# A nanobody against an Aquimarina polymer-forming cytoskeletal protein

The starting design was a nanobody that laid all three CDRs against a largely acidic, loop-rich face of its target, a polymer-forming cytoskeletal protein from Aquimarina, or possibly one domain of it.

Target sequence: MKDFTLVTEEELNQRINTKSLLPSEGDYGLDCLYYKGDLEIDNHWLFDDSFYEIADQFPEAEIGTIAIEGNLTIKGNLQISDRVFCLVITGNINCENYETFETEVYLGGNLKAKTFRDNDSLTTVKGELLVEKIYKPYEY

Starting nanobody: QVQLQESGGGLVQAGGSLRLSCAASGSPLSRGRRTWYRQAPGKQREWVATMYRFGSTEYASSVEGRFTLSRDNAKNTVYLQMNSLKPEDTAVYYCNLRALGVDYWGQGTQVTVSS

Modelled complex:
């Protein structure tokens, strides 16, 4: 299990400048999980199960944002449910199938995946969107 | 703690209109998904319409084309404009807020459509 640090939104902004990068300015009034470095998830990050494994380490916190200062590689699929308001990756993301629901997402680098579906999310990709197939929201 | 307040219900003749409001306060979570449900006496609670967090909407087939959701972000309020009302729309209308996997419910507002 990877070691995330619990930080405030103000501390997160001091580290990675979220107020200027995010349309929301990163102001949700909630706690943040922060990781510095490249993060590799060996399998899928699906639904709420993977998030709860990390979030259970901070039972008194109400987590609204996950932030990675680095690259994120998921060897399987990424699917983000409505369990967080915001995901910030300062580097690149690489996964098989990418799907988000109602999430503010900022990527400072490229998004590489086979499939991409953005279901009522607010997504900023500063680099390139390198995907084989883009699905329309809720098109299954 | 999040508090939800429904308002705008009342008595109206068939073919008329009402606008329901669902105002949220008391928590940063108030910006979550908003859903209207309704429950008529002796019946199961029925989904009516959903406004997702970033503004897309979805409607039950029984109300599509007659009911419209809108939102005022400054007031943290979602509105349900109900036009061409029918007696079968008579129910207590409930607002739900879902945020970070948790549901919050208001107390409901009565809508009565007379023939």
């Amino acid at each position: 299990m990877k070691d995330f640090t619990l930080v405030t939104e103000e501390e997160l902004n001091q580290r990675i400048n979220t107020k200027s990068l995010l349309p929301s300015e990163g102001d949700y009034g909630l706690d943040c999980l922060y990781y510095k470095g490249d993060l590799e998830i060996d399998n899928h990050w699906l639904f709420d199960d993977s998030f709860y494994e990390i979030a259970d380490q901070f039972p008194e916190a109400e987590i609204g944002t996950i932030a990675i200062e680095g690259n994120l590689t998921i060897k399987g699929n990424l699917q983000i449910s409505d369990r967080v308001f915001c995901l910030v990756i300062t580097g690149n993301i690489n996964c098989e199938n990418y799907e988000t629901f109602e999430t503010e997402v900022y990527l400072g680098g490229n998004l590489k995946a086979k499939t991409f579906r953005d279901n009522d999310s607010l997504t900023t990709v500063k680099g390139e969107l390198l995907v084989e197939k883009i699905y329309k929201p809720y098109e299954y | 703690q999040v508090q939800l307040q429904e308002s705008g219900g009342g008595l109206v003749q068939a073919g008329g209109s009402l606008r329901l409001s669902c105002a949220a306060s008391g928590s940063p979570l108030s910006r979550g998904r908003r859903t209207w449900y309704r429950q008529a006496p002796g019946k199961q609670r029925e989904w009516v319409a959903t406004m997702y967090r970033f503004g897309s909407t979805e409607y039950a087939s029984s109300v599509e084309g007659r009911f419209t959701l809108s939102r005022d972000n400054a007031k943290n309020t979602v509105y349900l404009q109900m036009n061409s009302l029918k007696p079968e729309d008579t129910a207590v209308y409930y607002c739900n807020l879902r945020a970070l996997g948790v549901d919050y419910w208001g107390q409901g507002t009565q809508v009565t459509v007379s023939s």

CDR1 lay against target Gly29, Leu30 and Glu62, with its Arg33 paired to target Asp82 and Glu102. In CDR2, Arg53 hydrogen-bonded to target Tyr28, while Phe54 covered target residues 102–104 and 120–122. CDR3 set Ala99 and Leu100 against a hydrophobic patch around target Phe85.

All structures and effects described here were computed, with predicted complexes judged at their interface, and none was measured. Numbering is sequential along each chain and follows no antibody scheme. Residues belong to the nanobody unless marked as the target's. Each trial was built on, and compared with, the best design so far, called the template.

## CDR1 and the CDR2 turn

Trial 1 was p.Leu29Met/p.Tyr52His/p.Phe54Asn. Leu29 had touched target Leu30, Glu62 and Phe85, Tyr52 had met target Glu102 and Asp120, and Phe54 had spanned the surface from target Glu102 to Leu122. The calculation strongly disfavored the combination and could not place it reliably. Losing the broad phenyl ring is a plausible cause, though the mutations were not separated.

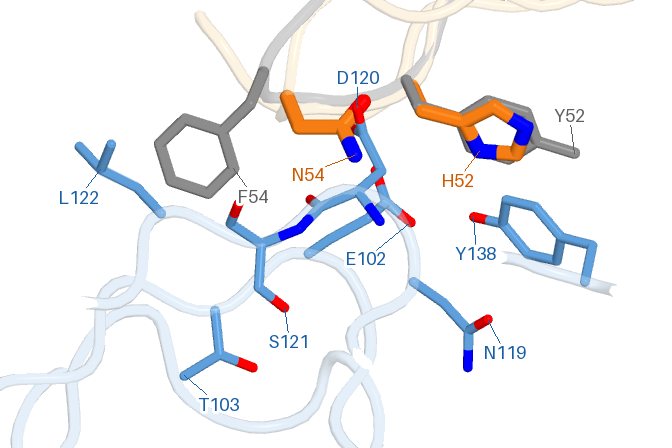
p.Phe54Asn and p.Tyr52His laid onto the earlier pose near target Glu102, Asp120 and Leu122, with old side chains gray, new ones orange and target residues blue. Only one of the repeated predictions is pictured each time, with dashes for its possible hydrogen bonds; the text goes by what most predictions agree on, which may be fewer bonds.

In trial 2, p.Pro28Gly removed a ring that had rested on target Gly29. This was predicted to be tolerated, with essentially no change, and the template stayed. Glycine only grazed target Tyr28 and Phe85, suggesting that the proline had contributed little.

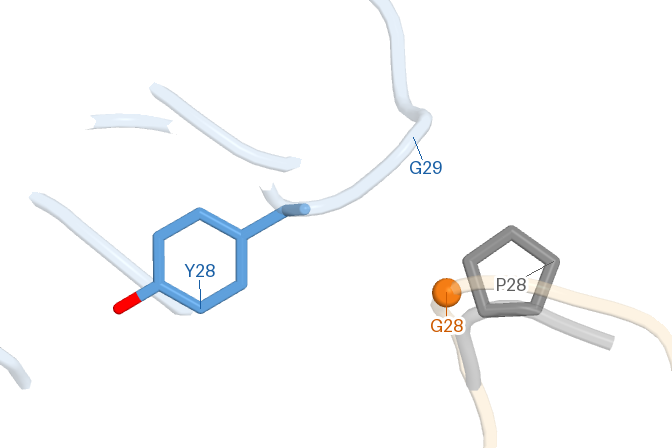
p.Pro28Gly beside target Tyr28 and Gly29.

Trial 3, p.Gly55Arg, put a long cation where glycine had just brushed target Asp120. It was predicted to improve binding and became the template. Arg55 lay against that aspartate and formed a salt bridge, the likely source of the gain. Arg31 also settled against target Tyr28 and Phe85, while Tyr52 loosened and Arg33 let go of target Asp82.

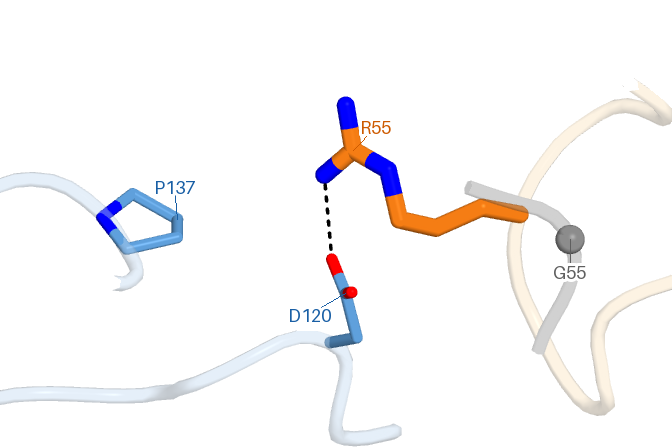
p.Gly55Arg with target Asp120 and Pro137.

## The hydrophobic patch and its acidic rim

Trial 4 combined p.Leu29Asp/p.Arg33Ser/p.Leu100Phe. Leu29 had contacted target Leu30, Arg33 had paired with target Glu102, and Leu100 had nestled among target Leu30, Glu62, Val84 and Phe85. The set was predicted to be highly damaging, and no dependable pose emerged. Removing a cation and adding an anion probably suited this acidic face poorly, and the larger ring may have crowded the patch.

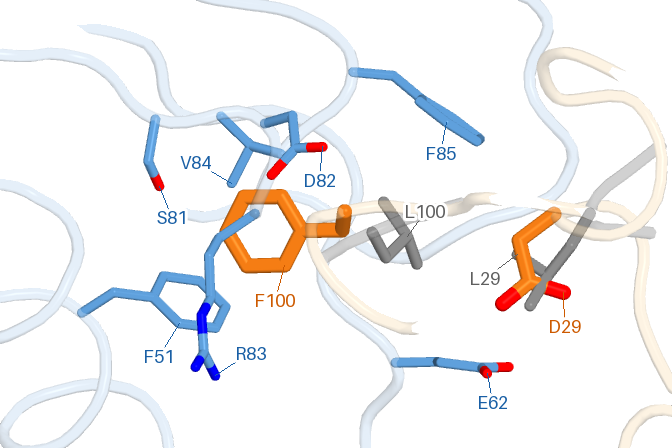
p.Leu100Phe and p.Leu29Asp laid onto the earlier pose, with target Glu62, Val84 and Phe85.

Trial 5 made p.Leu29Lys alone, replacing the leucine beside target Leu30. It was expected to reduce affinity. Lys29 did form a salt bridge with target Glu62, but Arg55 lost target Asp120 and Arg31 left target Phe85. In this template, the new ion pair apparently did not repay those losses.

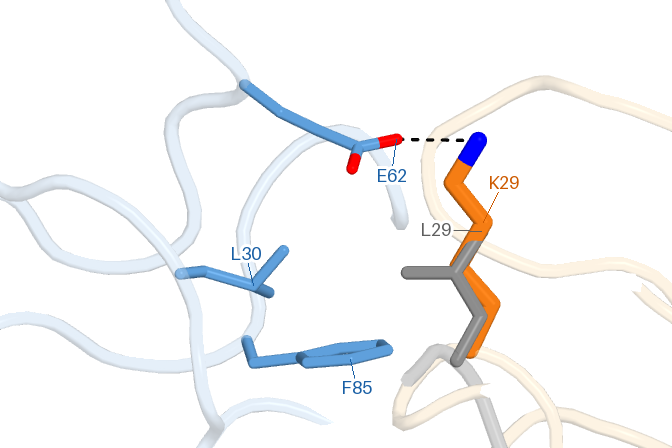
p.Leu29Lys among target Leu30, Glu62 and Phe85.

In trial 6, p.Ser27Leu/p.Leu29Tyr/p.Arg98Lys altered a hydrogen bond to target Glu62, the contact with target Leu30 and a salt bridge to target Asp82, respectively. Binding was predicted to be severely impaired. The nanobody shifted, none of the new side chains held a lasting contact, and Arg53 lost its hydrogen bonds to target Tyr28 and the Phe85 backbone. Even lysine, with its charge conserved, did not keep the bridge, although the shift may account for that.

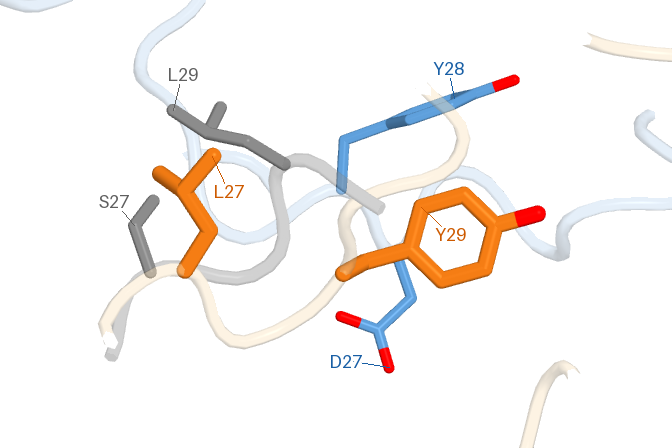
p.Leu29Tyr and p.Ser27Leu near target Asp27 and Tyr28, with the old binder laid onto the new pose.

Trial 7 was p.Arg33Tyr, at the arginine paired with target Glu102. The calculation disfavored it heavily, leaving the pose uncertain. Tyrosine can donate a hydrogen bond but cannot offset a carboxylate's charge, so this single mutation suggests that the salt bridge was an anchor.

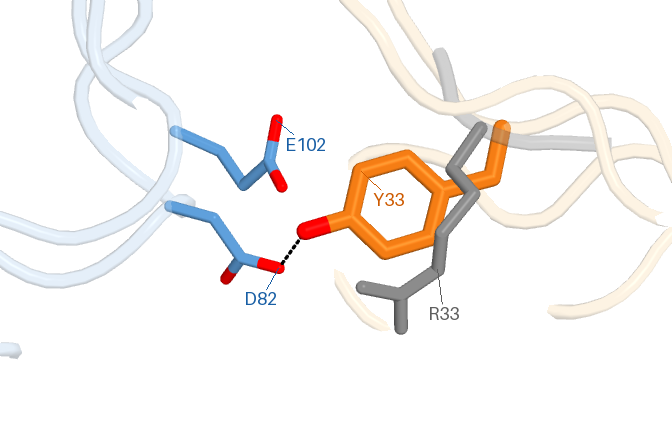
p.Arg33Tyr with target Asp82 and Glu102.

## Around target Asp120 and Tyr28

Trial 8, p.Arg55Leu, exchanged the partner of target Asp120 for a hydrophobic side chain. A large drop in affinity was expected. Leu55 found nothing to hold, Arg31 withdrew from target Tyr28 and Phe85, and Leu100 left target Val84. Since glycine had been workable here, the missing charge was probably only part of the cost, and a branched, nonpolar group may sit badly beside the carboxylate.

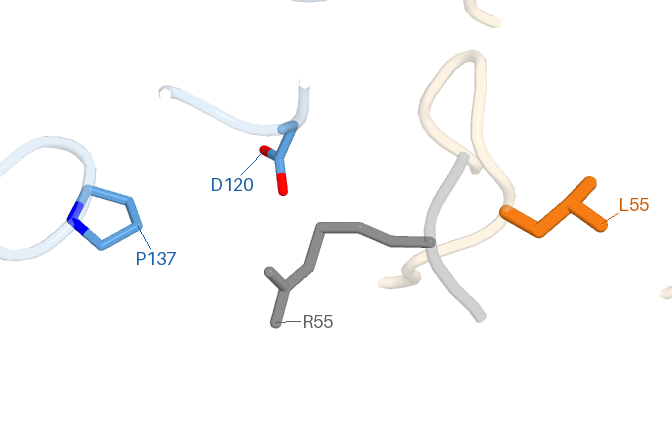
p.Arg55Leu with target Asp120 and Pro137.

With p.Arg31Ser, trial 9 shortened a residue that had hydrogen-bonded to the backbone of target Asp27 and leaned on target Tyr28 and Phe85. This was predicted to be damaging. Serine kept only the Phe85 contact, and Arg55 again lost its salt bridge. Position 31 seemed to need a long donor to reach the target backbone.

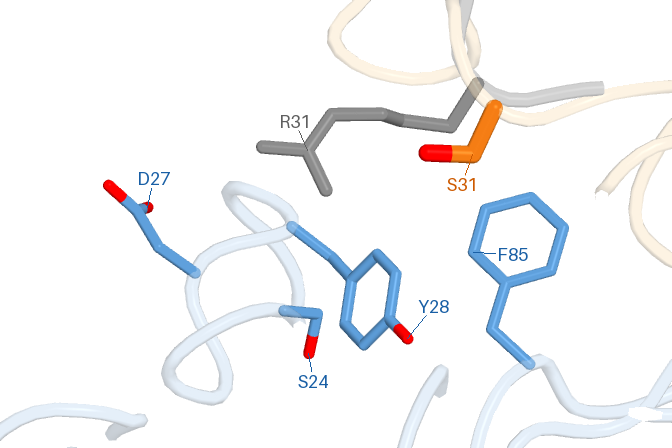
p.Arg31Ser with target Asp27, Tyr28 and Phe85.

Trial 10 introduced p.Pro28Thr/p.Phe54Lys/p.Gly101Asp. Pro28 had touched target Gly29, Phe54 had covered target Glu102–Glu104, Ser121 and Leu122, and Gly101 had shared a backbone hydrogen bond with target Asp82. The variant was strongly disfavored by the calculation and had no credible placement. Lysine may be a poor substitute for a flat ring, and Asp101 would bring like charges together, but neither effect was isolated.

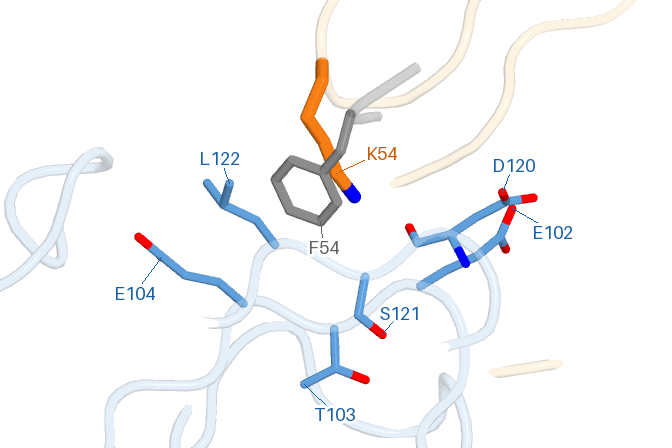
p.Phe54Lys laid onto the earlier pose, with target Glu102–Glu104 and Asp120–Leu122.

In trial 11, p.Ser27Asp/p.Tyr52Gly/p.Leu100Arg changed the serine bonded to target Glu62, a tyrosine only skimming target Glu102, and the leucine in the hydrophobic patch. It was predicted to impair binding greatly, and the complex could not be modelled with confidence. Asp27 might be repelled by the glutamate, while Arg100 would put a charge among nonpolar side chains.

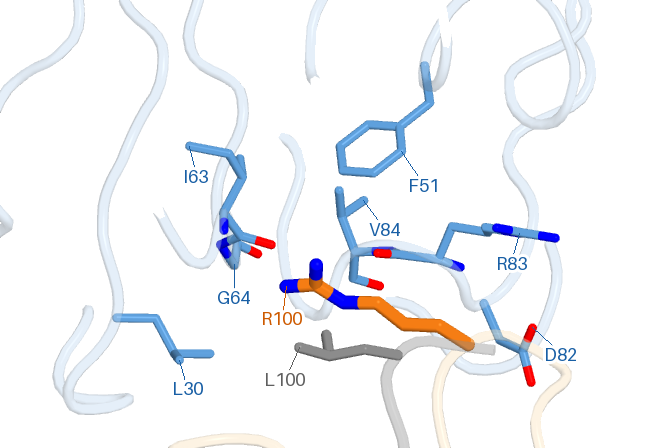
p.Leu100Arg laid onto the earlier pose near target Leu30, Ile63, Arg83 and Val84.

Trial 12 was p.Pro28Gly/p.Arg31Lys/p.Tyr52Lys. The proline had rested on target Gly29, the arginine had engaged target Asp27, Tyr28 and Phe85, and the tyrosine had scarcely reached target Glu102. The combination was predicted to be advantageous and became the template. Gly28 made only glancing contacts, and Lys31 kept the Asp27 backbone bond and the Tyr28 contact. Lys52 lay along target Glu102, hydrogen-bonded to target Tyr138 and took over the salt bridge to target Asp120 from Arg55. Leu100 also gained a backbone bond to target Asp82. A cation between two carboxylates is an attractive explanation, though the gain belongs to the whole set.

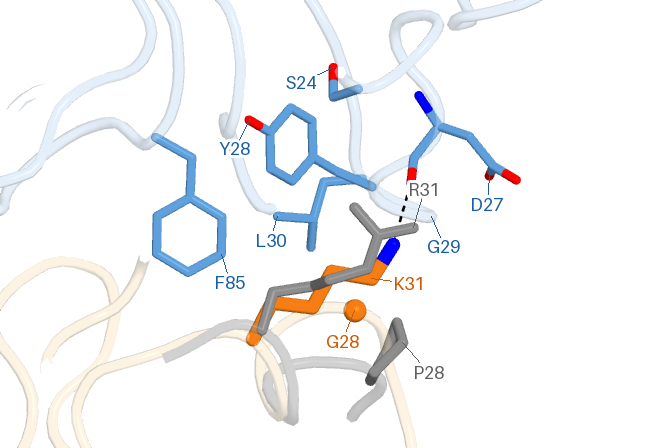
p.Arg31Lys and p.Pro28Gly with target Asp27, Tyr28, Gly29 and Phe85.

## Around target Phe85 and Glu102

Trial 13 brought together p.Arg33Tyr/p.Arg53Lys/p.Gly101Leu. Arg33 had paired with target Glu102, Arg53 had hydrogen-bonded to target Tyr28 and the backbones of target Phe85 and Glu102, and Gly101 had bonded to the backbone of target Asp82. Affinity was expected to fall sharply. In a shifted pose, Tyr33 bonded to target Asp82, Lys53 kept only part of the arginine's network, and Leu101 met target Ala55. CDR3 lost contacts with the hydrophobic patch, and Glu58 came close to the like-charged target Asp120. Given trial 7, Tyr33 may have been enough to cause the decline.

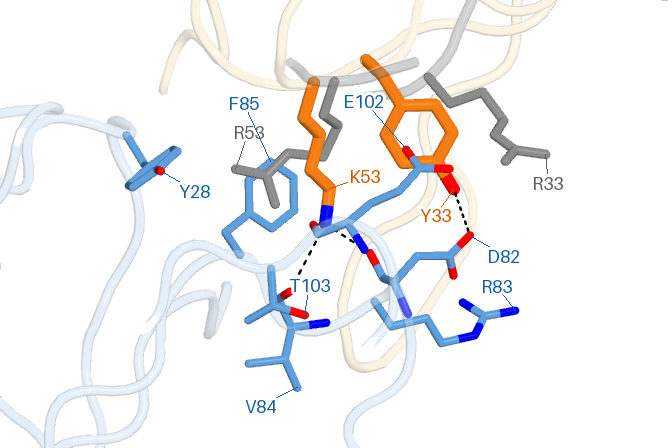
p.Arg53Lys and p.Arg33Tyr with target Tyr28, Asp82, Phe85 and Glu102.

Trial 14, p.Lys31Ser/p.Lys52Tyr/p.Arg55Gly, replaced the lysine at target Asp27 and Tyr28, the lysine at target Glu102, Asp120 and Tyr138, and an arginine now without a regular partner. The calculation disfavored it. Ser31 touched target Tyr28 and Phe85 without the backbone bond, Tyr52 retained only target Glu102, and Gly55 stayed clear. Ser56 gained a hydrogen bond to target Asp120, which was probably too little to replace the lysines' interactions.

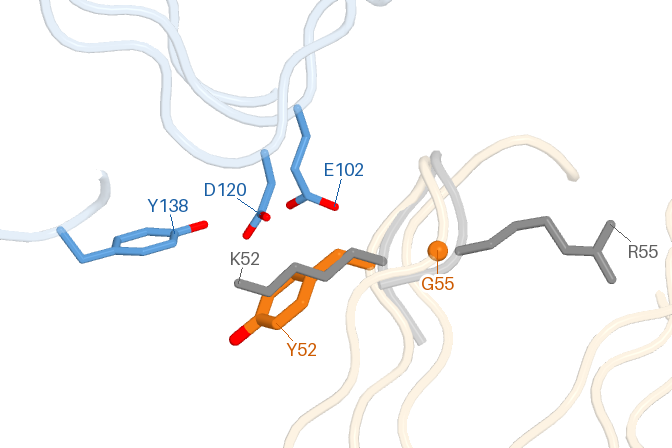
p.Lys52Tyr and p.Arg55Gly with target Glu102, Asp120 and Tyr138.

In trial 15, p.Gly32Asp added a side chain where glycine had lightly touched target Phe85. This was predicted to be very damaging. Asp32 pressed against the ring, Ala99 lost its contact there, and Arg53 gave up its bonds to target Tyr28 and the Phe85 backbone. Both bulk and negative charge may have disturbed this central spot.

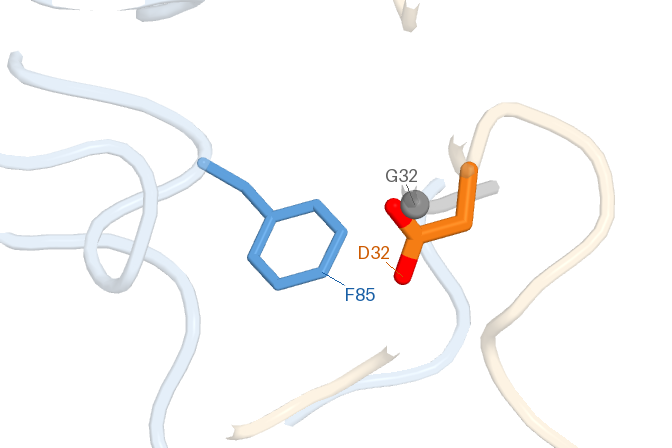
p.Gly32Asp beside target Phe85.

## The CDR1 and CDR2 flanks

Trial 16 was p.Leu29Lys/p.Arg55Gly/p.Glu58Asp. Leu29 had contacted target Leu30, whereas Arg55 and Glu58 had no persistent partners. The set was expected to enhance affinity and became the template. Lys29 formed a salt bridge with target Glu62 and Ser56 bonded to target Asp120, while Gly55 and Asp58 made no stable contact. Lys29 had been disfavored in trial 5, when Arg55 lost its hold on target Asp120. With Lys52 now serving that aspartate, the extra bridge may have come without the penalty, though the accompanying mutations could also have contributed.

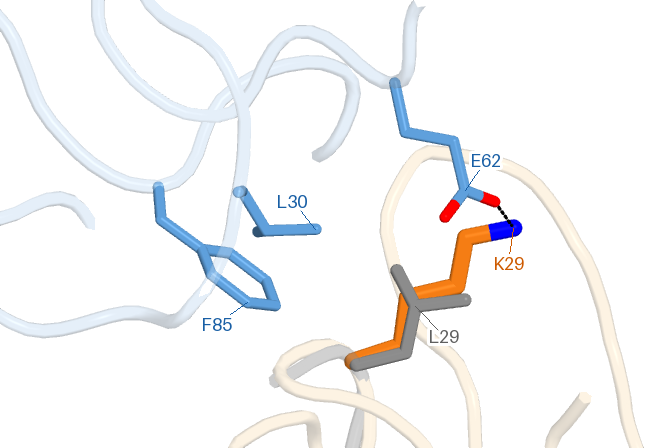
p.Leu29Lys with target Leu30, Glu62 and Phe85.

Trial 17 made p.Lys29Arg/p.Lys31Tyr/p.Gly32Ser, at the lysine bridging to target Glu62, the lysine meeting target Asp27 and Tyr28, and the glycine next to target Phe85. It was predicted to impair binding substantially. Arg29 merely grazed target Tyr28 and Gly29, Tyr31 lay against target Ser24 and Tyr28 without the backbone bond, and Ser32 had no consistent partner. As in trial 15, Arg53 lost its bond to target Tyr28 and Ala99 left target Phe85, hinting that position 32 had little room for a side chain.

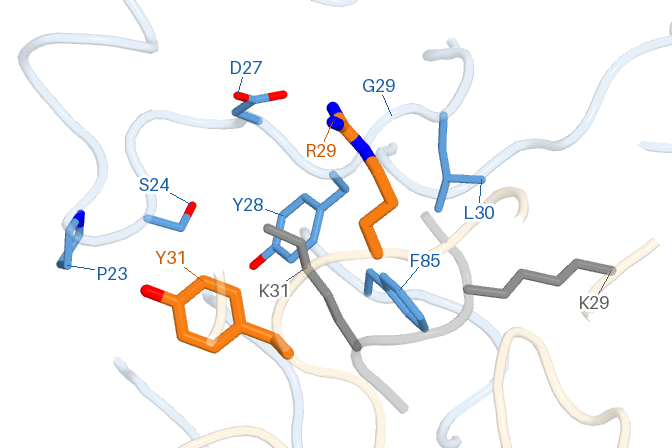
p.Lys31Tyr and p.Lys29Arg with target Ser24, Asp27, Tyr28 and Gly29.

## The assembled interface

The best design came from trial 16. It had a confidently predicted interface and was strongly favored over the start by the calculation. It carried p.Pro28Gly/p.Leu29Lys/p.Arg31Lys/p.Tyr52Lys/p.Glu58Asp, with position 55 back at glycine.

Final nanobody: QVQLQESGGGLVQAGGSLRLSCAASGSGKSKGRRTWYRQAPGKQREWVATMKRFGSTDYASSVEGRFTLSRDNAKNTVYLQMNSLKPEDTAVYYCNLRALGVDYWGQGTQVTVSS

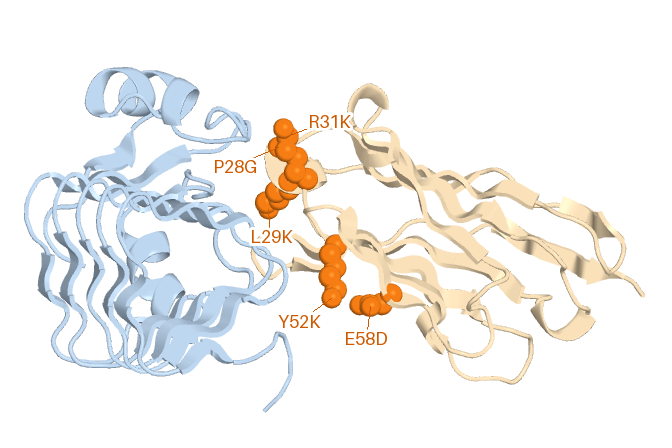
The final complex, with the target pale blue, the binder pale orange and side chains that differ from the start shown as orange spheres.

For this target, the predictions favor well-placed cations around a compact hydrophobic center. Arg33 pairs with target Glu102, Arg98 with target Asp82, Lys52 with target Asp120 and, in the final context, Lys29 with target Glu62. Target Asp120 appears to need a cationic partner, supplied from either position 52 or 55, and position 31 favors a long donor that reaches the target Asp27 backbone.

The best models also keep Arg53 in its hydrogen-bond network, aromatic Phe54 across target Glu102–Glu104 and Leu122, Ala99 and Leu100 at the target Phe85 patch, and Gly101 against the target Asp82 backbone. None of these nanobody residues was varied alone, so their individual weight is less certain.

The calculations argue most directly against tyrosine at 33, leucine at 55, serine at 31 and aspartate at 32, where glycine is the safest choice. More tentatively, they advise against new acidic residues facing the target's carboxylates, and against added charges or ion pairs that come at the expense of existing contacts.